A binder for this site on a VOC domain-containing protein from Lentilactobacillus has to serve two kinds of chemistry at once. Hydrophobic side chains, which gain from being covered, lie among charged and amide groups, which give up water readily only if offered another polar partner. The problem is to bury the first kind without stranding the second.

The target sequence is: MNIREIEALNLPVSNLQASLRFYHEVFDLPILELADDVKAARLAKQLLIFSPQEVVNPIEFSVVAKDSVAALESHLANYGVDIKQPAHTVKVMGRDATAIVVADLDDNLITINTYAQKG

The starting design, an 87-residue minibinder, is: STPEERRRRERIIRWLRRLGEAHRRRREADLAASGLAGYSVEAEFTVQTIPEPAPPIDDPNVIQYEFDGDGGEYVLIIVRFTVRRRQ

The predicted pose of the binder on its target:
């Protein structure tokens, strides 16, 4: 068996149109329409596939941002994003990251990791 | 509607108000970049429940959001921008 990388993540949402707007506006992700009227956001080479649900069981995932921490904080504040944990240091595979944890409209948690540019 | 559904609706509306404010600030910055820093942008935010989807508004000074409400109704949100000379 040769499993390589995550191709897509199913993202549970309660209101499809509101969540499409959130991910497009906050994270600058392009929105795609897949077969059978399924909507997705493109995140680099992966997909976030929106799964409408009456009762949302939230998920958690992490992303990497290349912006400075200050720029991220300003953007998140400007767009009214719910910040669950402000910037703090974490280790990711032995490397120091600055992490900010945010929630979407359904309390799916996104950890935004930023790494120091000087290595 | 359940208390949980009302809380989710209120969260969406609150976030869309913040999004409208982000667009208002962006429009002011665009004016300033074009040499029109003597002008400000106001945003009027309205919310209503409608029984059927509203037709799209084709006006560059309007942003329209819709999402499903309770019982087959829709929530319509309109953000209208107005440019004013600063006092």
């Amino acid at each position: 068996m040769n499993i390589r990388e995550i191709e897509a993540l199913n993202l549970p949402v309660s209101n499809l149109q509101a969540s499409l707007r959130f991910y497009h506006e906050v994270f600058d992700l392009p929105i795609l329409e897949l077969a059978d009227d399924v909507k997705a956001a493109r995140l680099a080479k992966q997909l976030l596939i929106f799964s409408p649900q009456e009762v949302v069981n939230p998920i958690e995932f992490s992303v990497v941002a290349k912006d400075s921490v200050a720029a991220l904080e300003s953007h998140l504040a400007n767009y009214g994003v719910d910040i669950k944990q402000p910037a703090h240091t974490v280790k990711v595979m032995g490397r120091d990251a600055t992490a900010i944890v945010v929630a979407d409209l359904d309390d799916n948690l996104i950890t935004i990791n930023t790494y120091a540019q000087k290595g | 509607s359940t208390p949980e559904e009302r809380r989710r609706r209120e969260r969406i509306i609150r976030w869309l108000r913040r999004l409208g404010e982000a667009h208002r600030r962006r429009r002011e910055a665009d004016l300033a970049a074009s040499g029109l820093a003597g002008y400000s942008v106001e945003a009027e935010f309205t919310v209503q429940t409608i029984p059927e989807p509203a037709p799209p508004i084709d006006d560059p000074n309007v942003i329209q959001y819709e999402f499903d409400g309770d019982g087959g109704e829709y929530v319509l949100i309109i953000v209208r921008f107005t440019v004013r000379r600063r006092q």

Every structure and binding outcome described here comes from prediction, and none has been measured. The binder meets the target with its first helix and second strand. Mutations are always in the binder, and each trial is built on, and compared with, the best design so far.

Trial 1 is Trp15→Phe. The tryptophan, on the binder's helix, lies against target Arg21, Phe22, Val26 and Leu105 and donates a hydrogen bond to the backbone of target Tyr79. Predicted binding is reduced. Phenylalanine reaches the same four side chains but has no ring NH, so the missing hydrogen bond and smaller ring are the likely costs. Tryptophan stays.

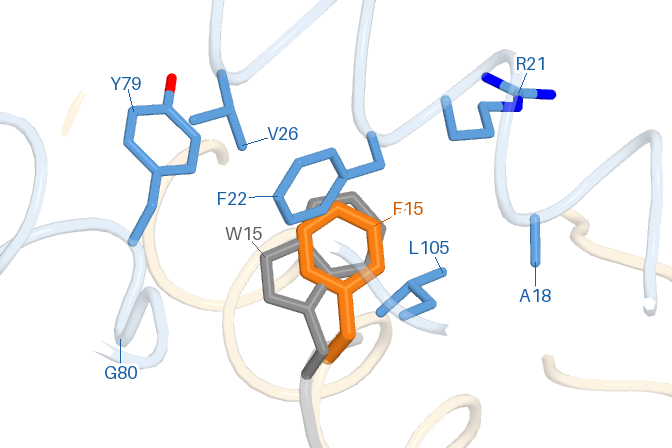
Trp15→Phe beside target Phe22, Val26, Tyr79 and Leu105, with the old side chain gray, the new one orange and target residues blue. Throughout, dashed lines are the polar contacts of just the one model drawn; a bond that most other predictions lack is treated as absent in the text.

Trial 2 combines Ala22→Val + Glu66→Leu. The alanine, further along the helix, rests on target Tyr79, while the glutamate, on the strand, only grazes target Gln17. Predicted binding is improved, and both mutations are carried forward. Valine offers the tyrosine ring more hydrocarbon, and Leu66 forms a backbone hydrogen bond to target Asn15. That bond does not use the leucine side chain, so the strand may simply sit differently. Either mutation could be responsible.

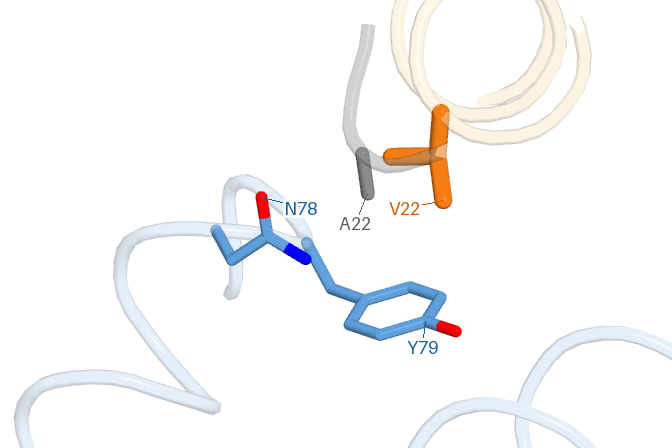
Ala22→Val near target Asn78 and Tyr79.

Trial 3 tries Trp15→Phe in this new setting, where the tryptophan touches target Arg21, Phe22 and Leu105 and still bonds to the target's Tyr79 backbone. The result is reduced predicted binding, so the mutation is dropped. Phenylalanine keeps the packing partners and even adds target Val26, but again lacks the hydrogen bond. Touching more hydrophobic neighbors apparently does not replace the indole.

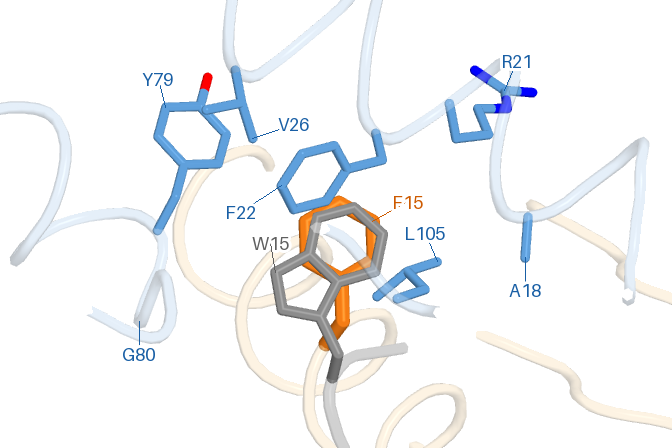
Trp15→Phe among target Arg21, Phe22, Val26, Tyr79 and Leu105.

Trial 4, Phe67→Val, shrinks a strand residue that leans on target Asn15. Predicted binding is essentially unchanged. Valine hardly reaches the asparagine, which suggests that a ring laid against this polar side chain contributes little. With no clear gain, the best design so far keeps phenylalanine.

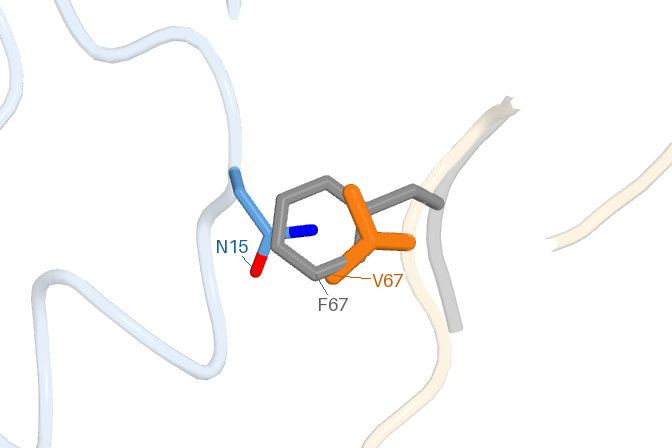
Phe67→Val next to target Asn15.

Trial 5 is Ile12→Val, removing one carbon from a helix residue in contact with target Leu105. The change leaves predicted binding about the same. Valine still meets the leucine and also touches target Asn15 and Ala18, so either branched hydrophobic residue seems to fit. Isoleucine is retained.

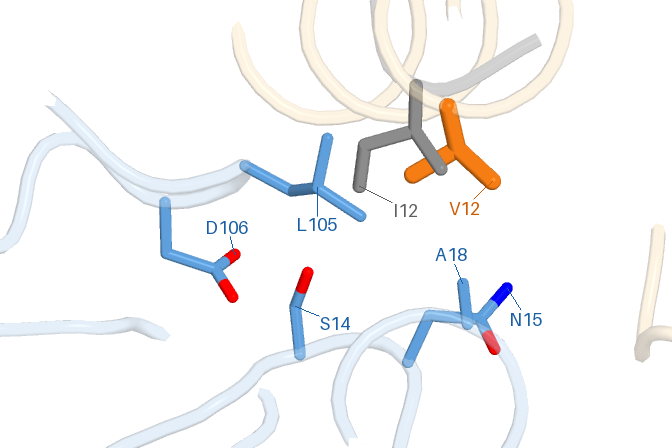
Ile12→Val with target Asn15, Ala18 and Leu105.

Trial 6 pairs Val22→Lys + Arg26→Trp. The valine sits on target Tyr79, and the arginine both hydrogen bonds to that tyrosine and forms a salt bridge with target Glu25. Predicted binding is reduced, and neither mutation is kept. Both new residues contact the tyrosine, and lysine adds a hydrogen bond to target Asn78, but tryptophan cannot pair with the glutamate's charge. Losing the salt bridge is a plausible cause, though the lysine may share the blame.

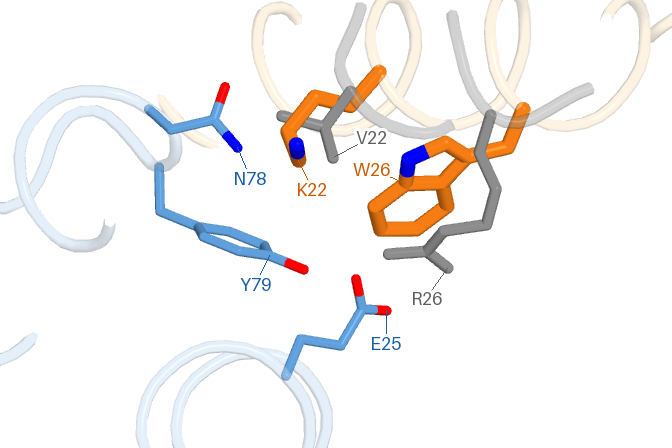
Val22→Lys + Arg26→Trp around target Glu25, Asn78 and Tyr79.

Trial 7 replaces the same two partners of target Tyr79 and Glu25 with Val22→Thr + Arg26→Met. Here predicted binding is also reduced, and the pair is discarded. Threonine stays on the tyrosine and bonds to the backbone of target Asn78, while methionine only brushes the ring and makes no salt bridge. In both trials, a new hydrogen bond from position 22 seems a poor exchange for a nonpolar valine and the arginine's polar contacts.

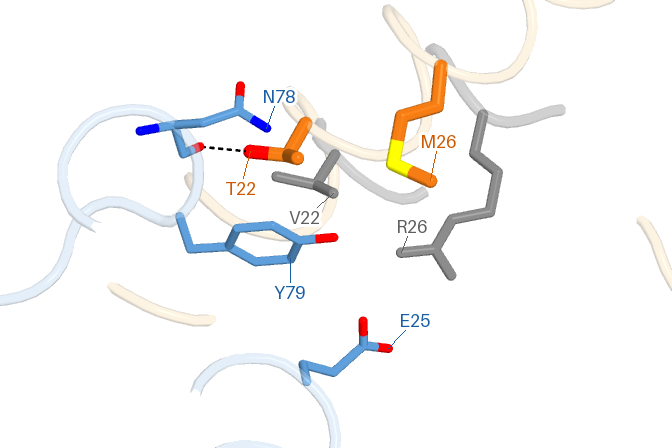
Val22→Thr + Arg26→Met around target Glu25, Asn78 and Tyr79.

Trial 8 is Arg18→Tyr + Leu66→Met. The arginine extends from the helix over target Gly80 and hydrogen bonds to the backbone at target Ala77 and Asn78, while Leu66 has its backbone bond to target Asn15. The combination gives reduced predicted binding and is set aside. Tyrosine lies against target Tyr79 and Gly80 without the arginine's bonds, and methionine only skims target Asn15 and Gln17. Hydrogen bonds disappear at both positions, so either loss might matter.

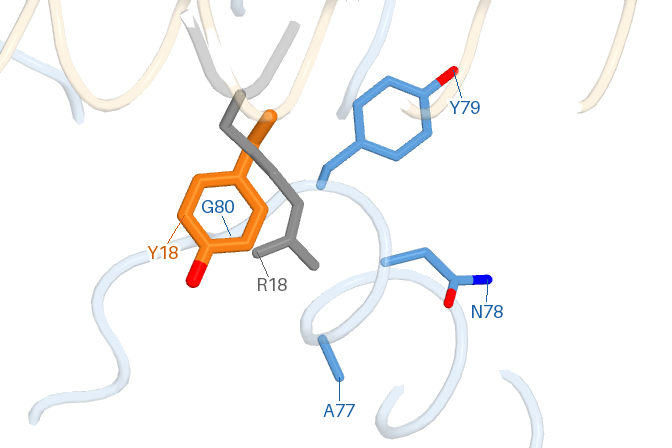
Arg18→Tyr beside target Ala77, Asn78, Tyr79 and Gly80.

Trial 9 exchanges aromatic rings with Trp15→Tyr + Tyr65→Trp. Trp15 contacts target Arg21, Phe22 and Leu105 and the target's Tyr79 backbone, and Tyr65, on the strand, touches target Gln17. Predicted binding is greatly reduced, and both mutations are rejected. The binder no longer has a reliable modelled position, so there are no new contacts to interpret. A tyrosine hydroxyl may be misplaced for the indole's hydrogen bond, or the larger ring may crowd the strand.

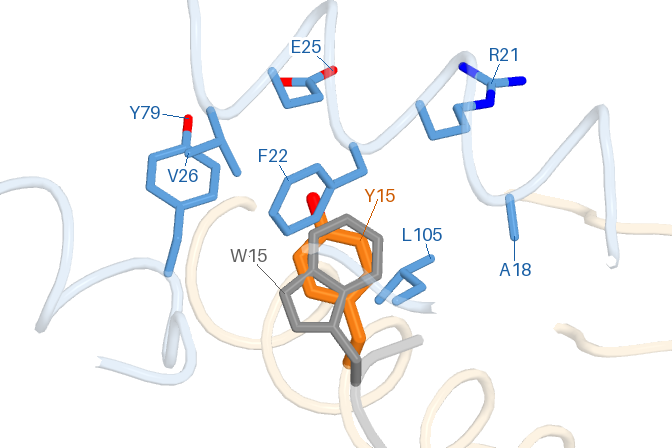
Trp15→Tyr at the site formed by target Arg21, Phe22, Tyr79 and Leu105.

Trial 10 conserves charge with Arg11→Lys + Arg18→Lys. Arg11, on the helix, makes a salt bridge to target Asp107 and a hydrogen bond to the backbone of target Leu105. Arg18 covers target Gly80 and bonds to the Ala77 and Asn78 backbone. Predicted binding is effectively unchanged, and the arginines remain. Lys11 preserves the salt bridge, while Lys18 loses the hydrogen bonds and scarcely meets the glycine. Binder Arg8 picks up bonds to target Leu105 and Asp107, which may compensate. Arg18's hydrogen bonds therefore do not look indispensable.

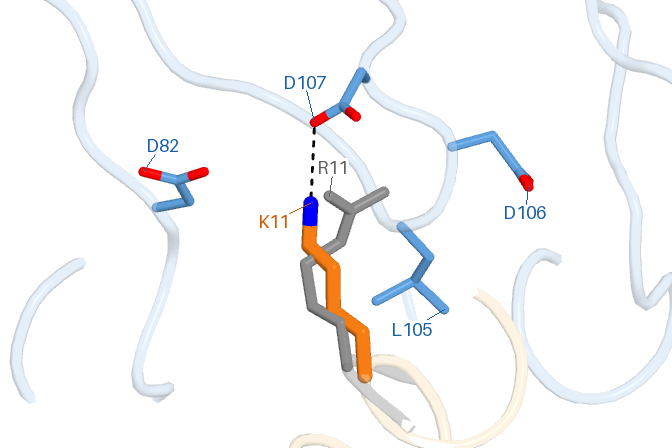
Arg11→Lys near target Asp82, Leu105, Asp106 and Asp107.

Trial 11 introduces Arg8→Val + Ile12→Phe early in the helix, where the arginine forms a salt bridge with target Asp106 and the isoleucine touches target Leu105. A large reduction in predicted binding follows, and neither is adopted. Both new residues contact the leucine, and phenylalanine also reaches target Ala18, but the salt bridge is gone. Binder Trp15 loses Leu105, and binder Arg26 loses target Glu25. A bulky ring may be shifting the helix, although its effect cannot be separated from the lost charge.

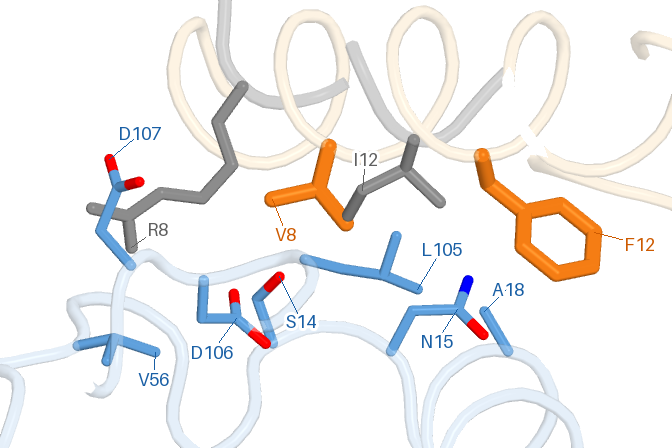
Arg8→Val + Ile12→Phe with target Ala18, Leu105 and Asp106.

Trial 12 is the single mutation Leu16→Tyr, at a helix position that rests on target Ala18. Predicted binding is improved, and tyrosine joins the best design so far. The ring keeps the alanine contact and extends to target Arg21, so it probably covers more of the target's helix. Contacts also rearrange elsewhere: binder Arg11 gains a salt bridge to target Asp82, while binder Arg8 loses its bridge to target Asp106. The benefit belongs to this mutation but may be partly indirect.

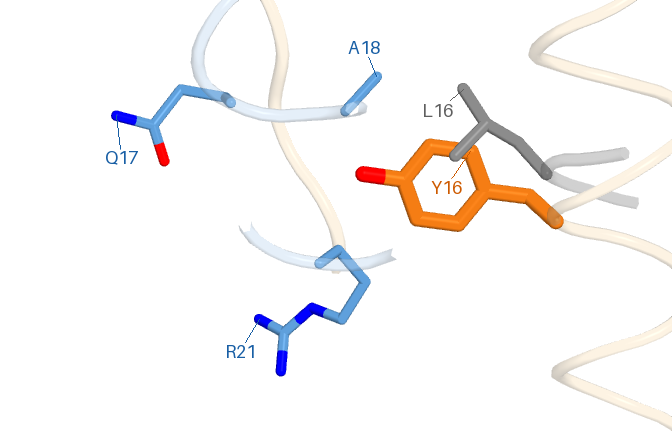
Leu16→Tyr beside target Gln17, Ala18 and Arg21.

Trial 13 makes Ile12→Gln + Asp68→Trp. The isoleucine now lies against target Asn15 and Ala18, and the aspartate, on the strand, has a backbone hydrogen bond to that same asparagine. Predicted binding is sharply reduced, so the pair is abandoned. No trustworthy arrangement of the complex emerges. A polar amide may be unwelcome where isoleucine and valine both fit, or tryptophan may disturb the strand.

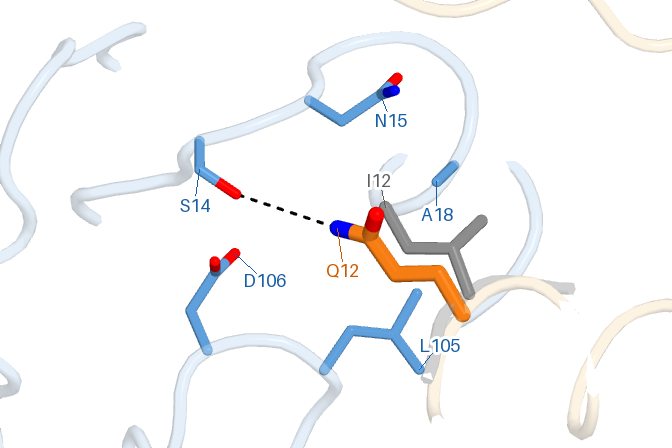
Ile12→Gln at the site bordered by target Asn15, Ala18 and Leu105.

Trial 14 is Arg18→Gly + Asp68→Asn. The arginine contacts target Tyr79 and Gly80 and bonds to the target's Ala77 backbone, while the aspartate has its backbone bond to target Asn15. The design shows greatly reduced predicted binding and goes no further. Asparagine preserves the strand's bond, whereas glycine makes no lasting contact. Because lysine was tolerated at position 18, the trouble may be the absence of a side chain and glycine's tendency to loosen helices. An effect of removing the aspartate's charge cannot be excluded.

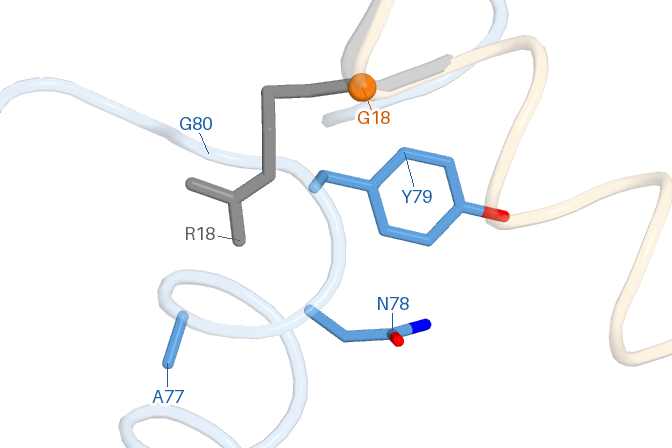
Arg18→Gly near target Ala77, Tyr79 and Gly80.

Trial 15 joins Arg11→Lys + Tyr65→Leu. At this stage the arginine bridges target Asp82 and Asp107, bonds to the target's Asp104 backbone and touches its Leu105. The tyrosine leans on target Arg21. Predicted binding is improved, and both mutations are kept. Lysine maintains all of those partners, leucine settles against target Gln17 and Ala18, and binder Arg8 regains target Asp106. The compact leucine may let the strand seat better. Lys11 brought no gain in trial 10, but it had a different partner and background there, so credit remains shared.

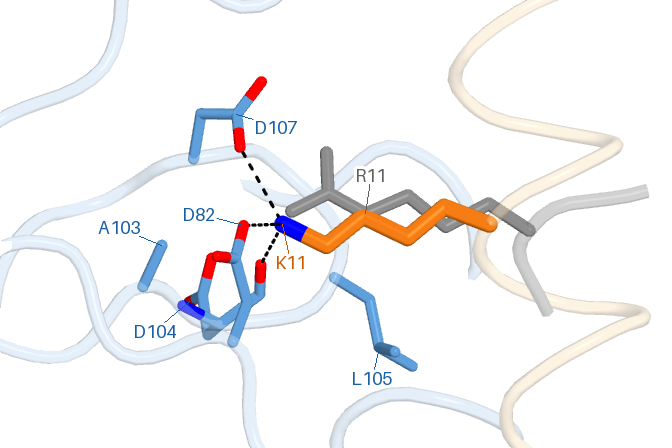
Arg11→Lys among target Asp82, Asp104, Leu105 and Asp107.

Trial 16, Trp15→Ile + Tyr16→Gln, alters neighboring helix residues. The tryptophan contacts target Arg21, Phe22, Val26 and Leu105 and bonds to the Tyr79 backbone, and the tyrosine covers target Ala18. Predicted binding is reduced by a wide margin, and both rings stay. The modelled complex becomes too uncertain to assign contacts. Removing two adjacent aromatics probably strips away much of the helix's hydrophobic footing.

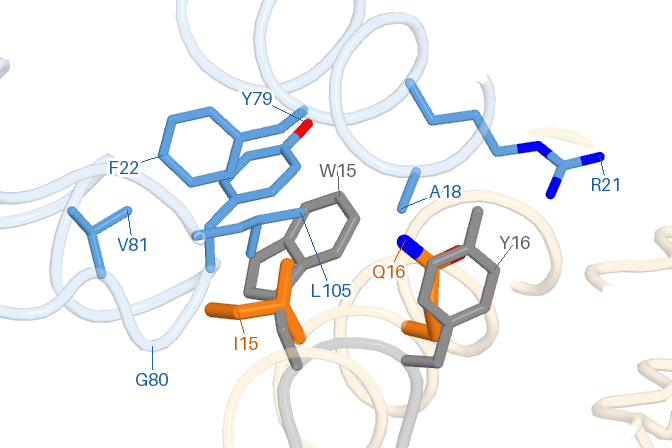
Trp15→Ile + Tyr16→Gln at the surface formed by target Ala18, Arg21, Phe22 and Leu105.

Trial 17 is Trp15→Phe + Val22→Ala. The tryptophan has the same partners as in the previous trial, and the valine touches target Asn78 and Tyr79. Predicted binding is reduced, so neither mutation is retained. Phenylalanine again keeps the packing without the hydrogen bond, and alanine reaches only the tyrosine. Since Trp15→Phe was harmful alone, this result cannot establish how much the valine matters.

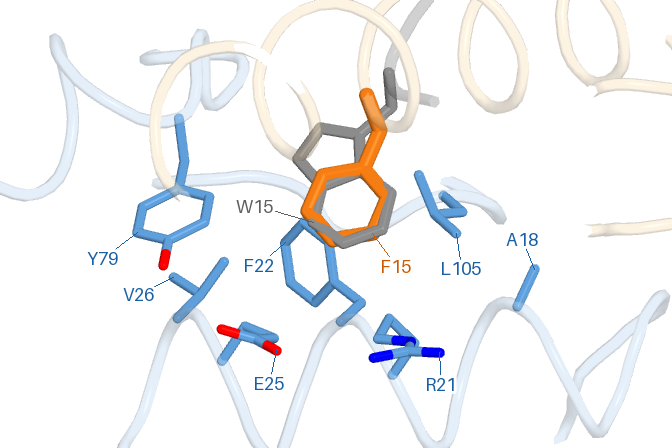
Trp15→Phe with target Arg21, Phe22, Val26, Tyr79 and Leu105.

The best design overall comes from trial 15 and carries Arg11→Lys + Leu16→Tyr + Ala22→Val + Tyr65→Leu + Glu66→Leu. Its predicted binding is greatly improved over the start, and its interface is modelled with confidence.

Its sequence is: STPEERRRREKIIRWYRRLGEVHRRRREADLAASGLAGYSVEAEFTVQTIPEPAPPIDDPNVIQLLFDGDGGEYVLIIVRFTVRRRQ

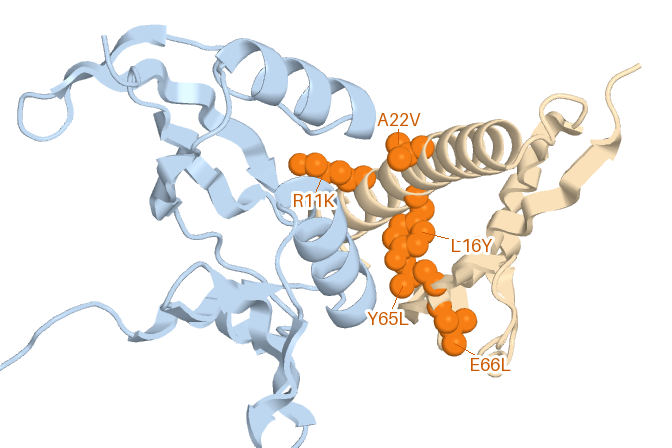
The whole final complex, with the target pale blue, the binder pale orange and side chains that differ from the start as orange spheres.

The predictions favor a hydrophobic center anchored by binder Trp15, which both packs against target Arg21, Phe22, Val26 and Leu105 and bonds to the Tyr79 backbone. Around it, they favor isoleucine or valine at binder position 12 and tyrosine at 16, over target Ala18. Valine at 22, against target Tyr79, and leucines at 65 and 66 on the strand also belong to the preferred design, though each arrived with a second mutation. The ring at 67 appears dispensable.

At the edges, the predictions favor positive binder side chains: Arg8 for target Asp106, lysine or arginine at 11 for target Asp82 and Asp107, Arg26 for target Glu25, and arginine or lysine at 18 near target Gly80. The clearest thing to avoid is replacing Trp15. On the weaker evidence of paired mutations, the predictions also disfavor removing those positive charges, putting glycine at 18, placing polar residues at 12, 16 or 22, and forcing larger rings into 12, 65 or 68.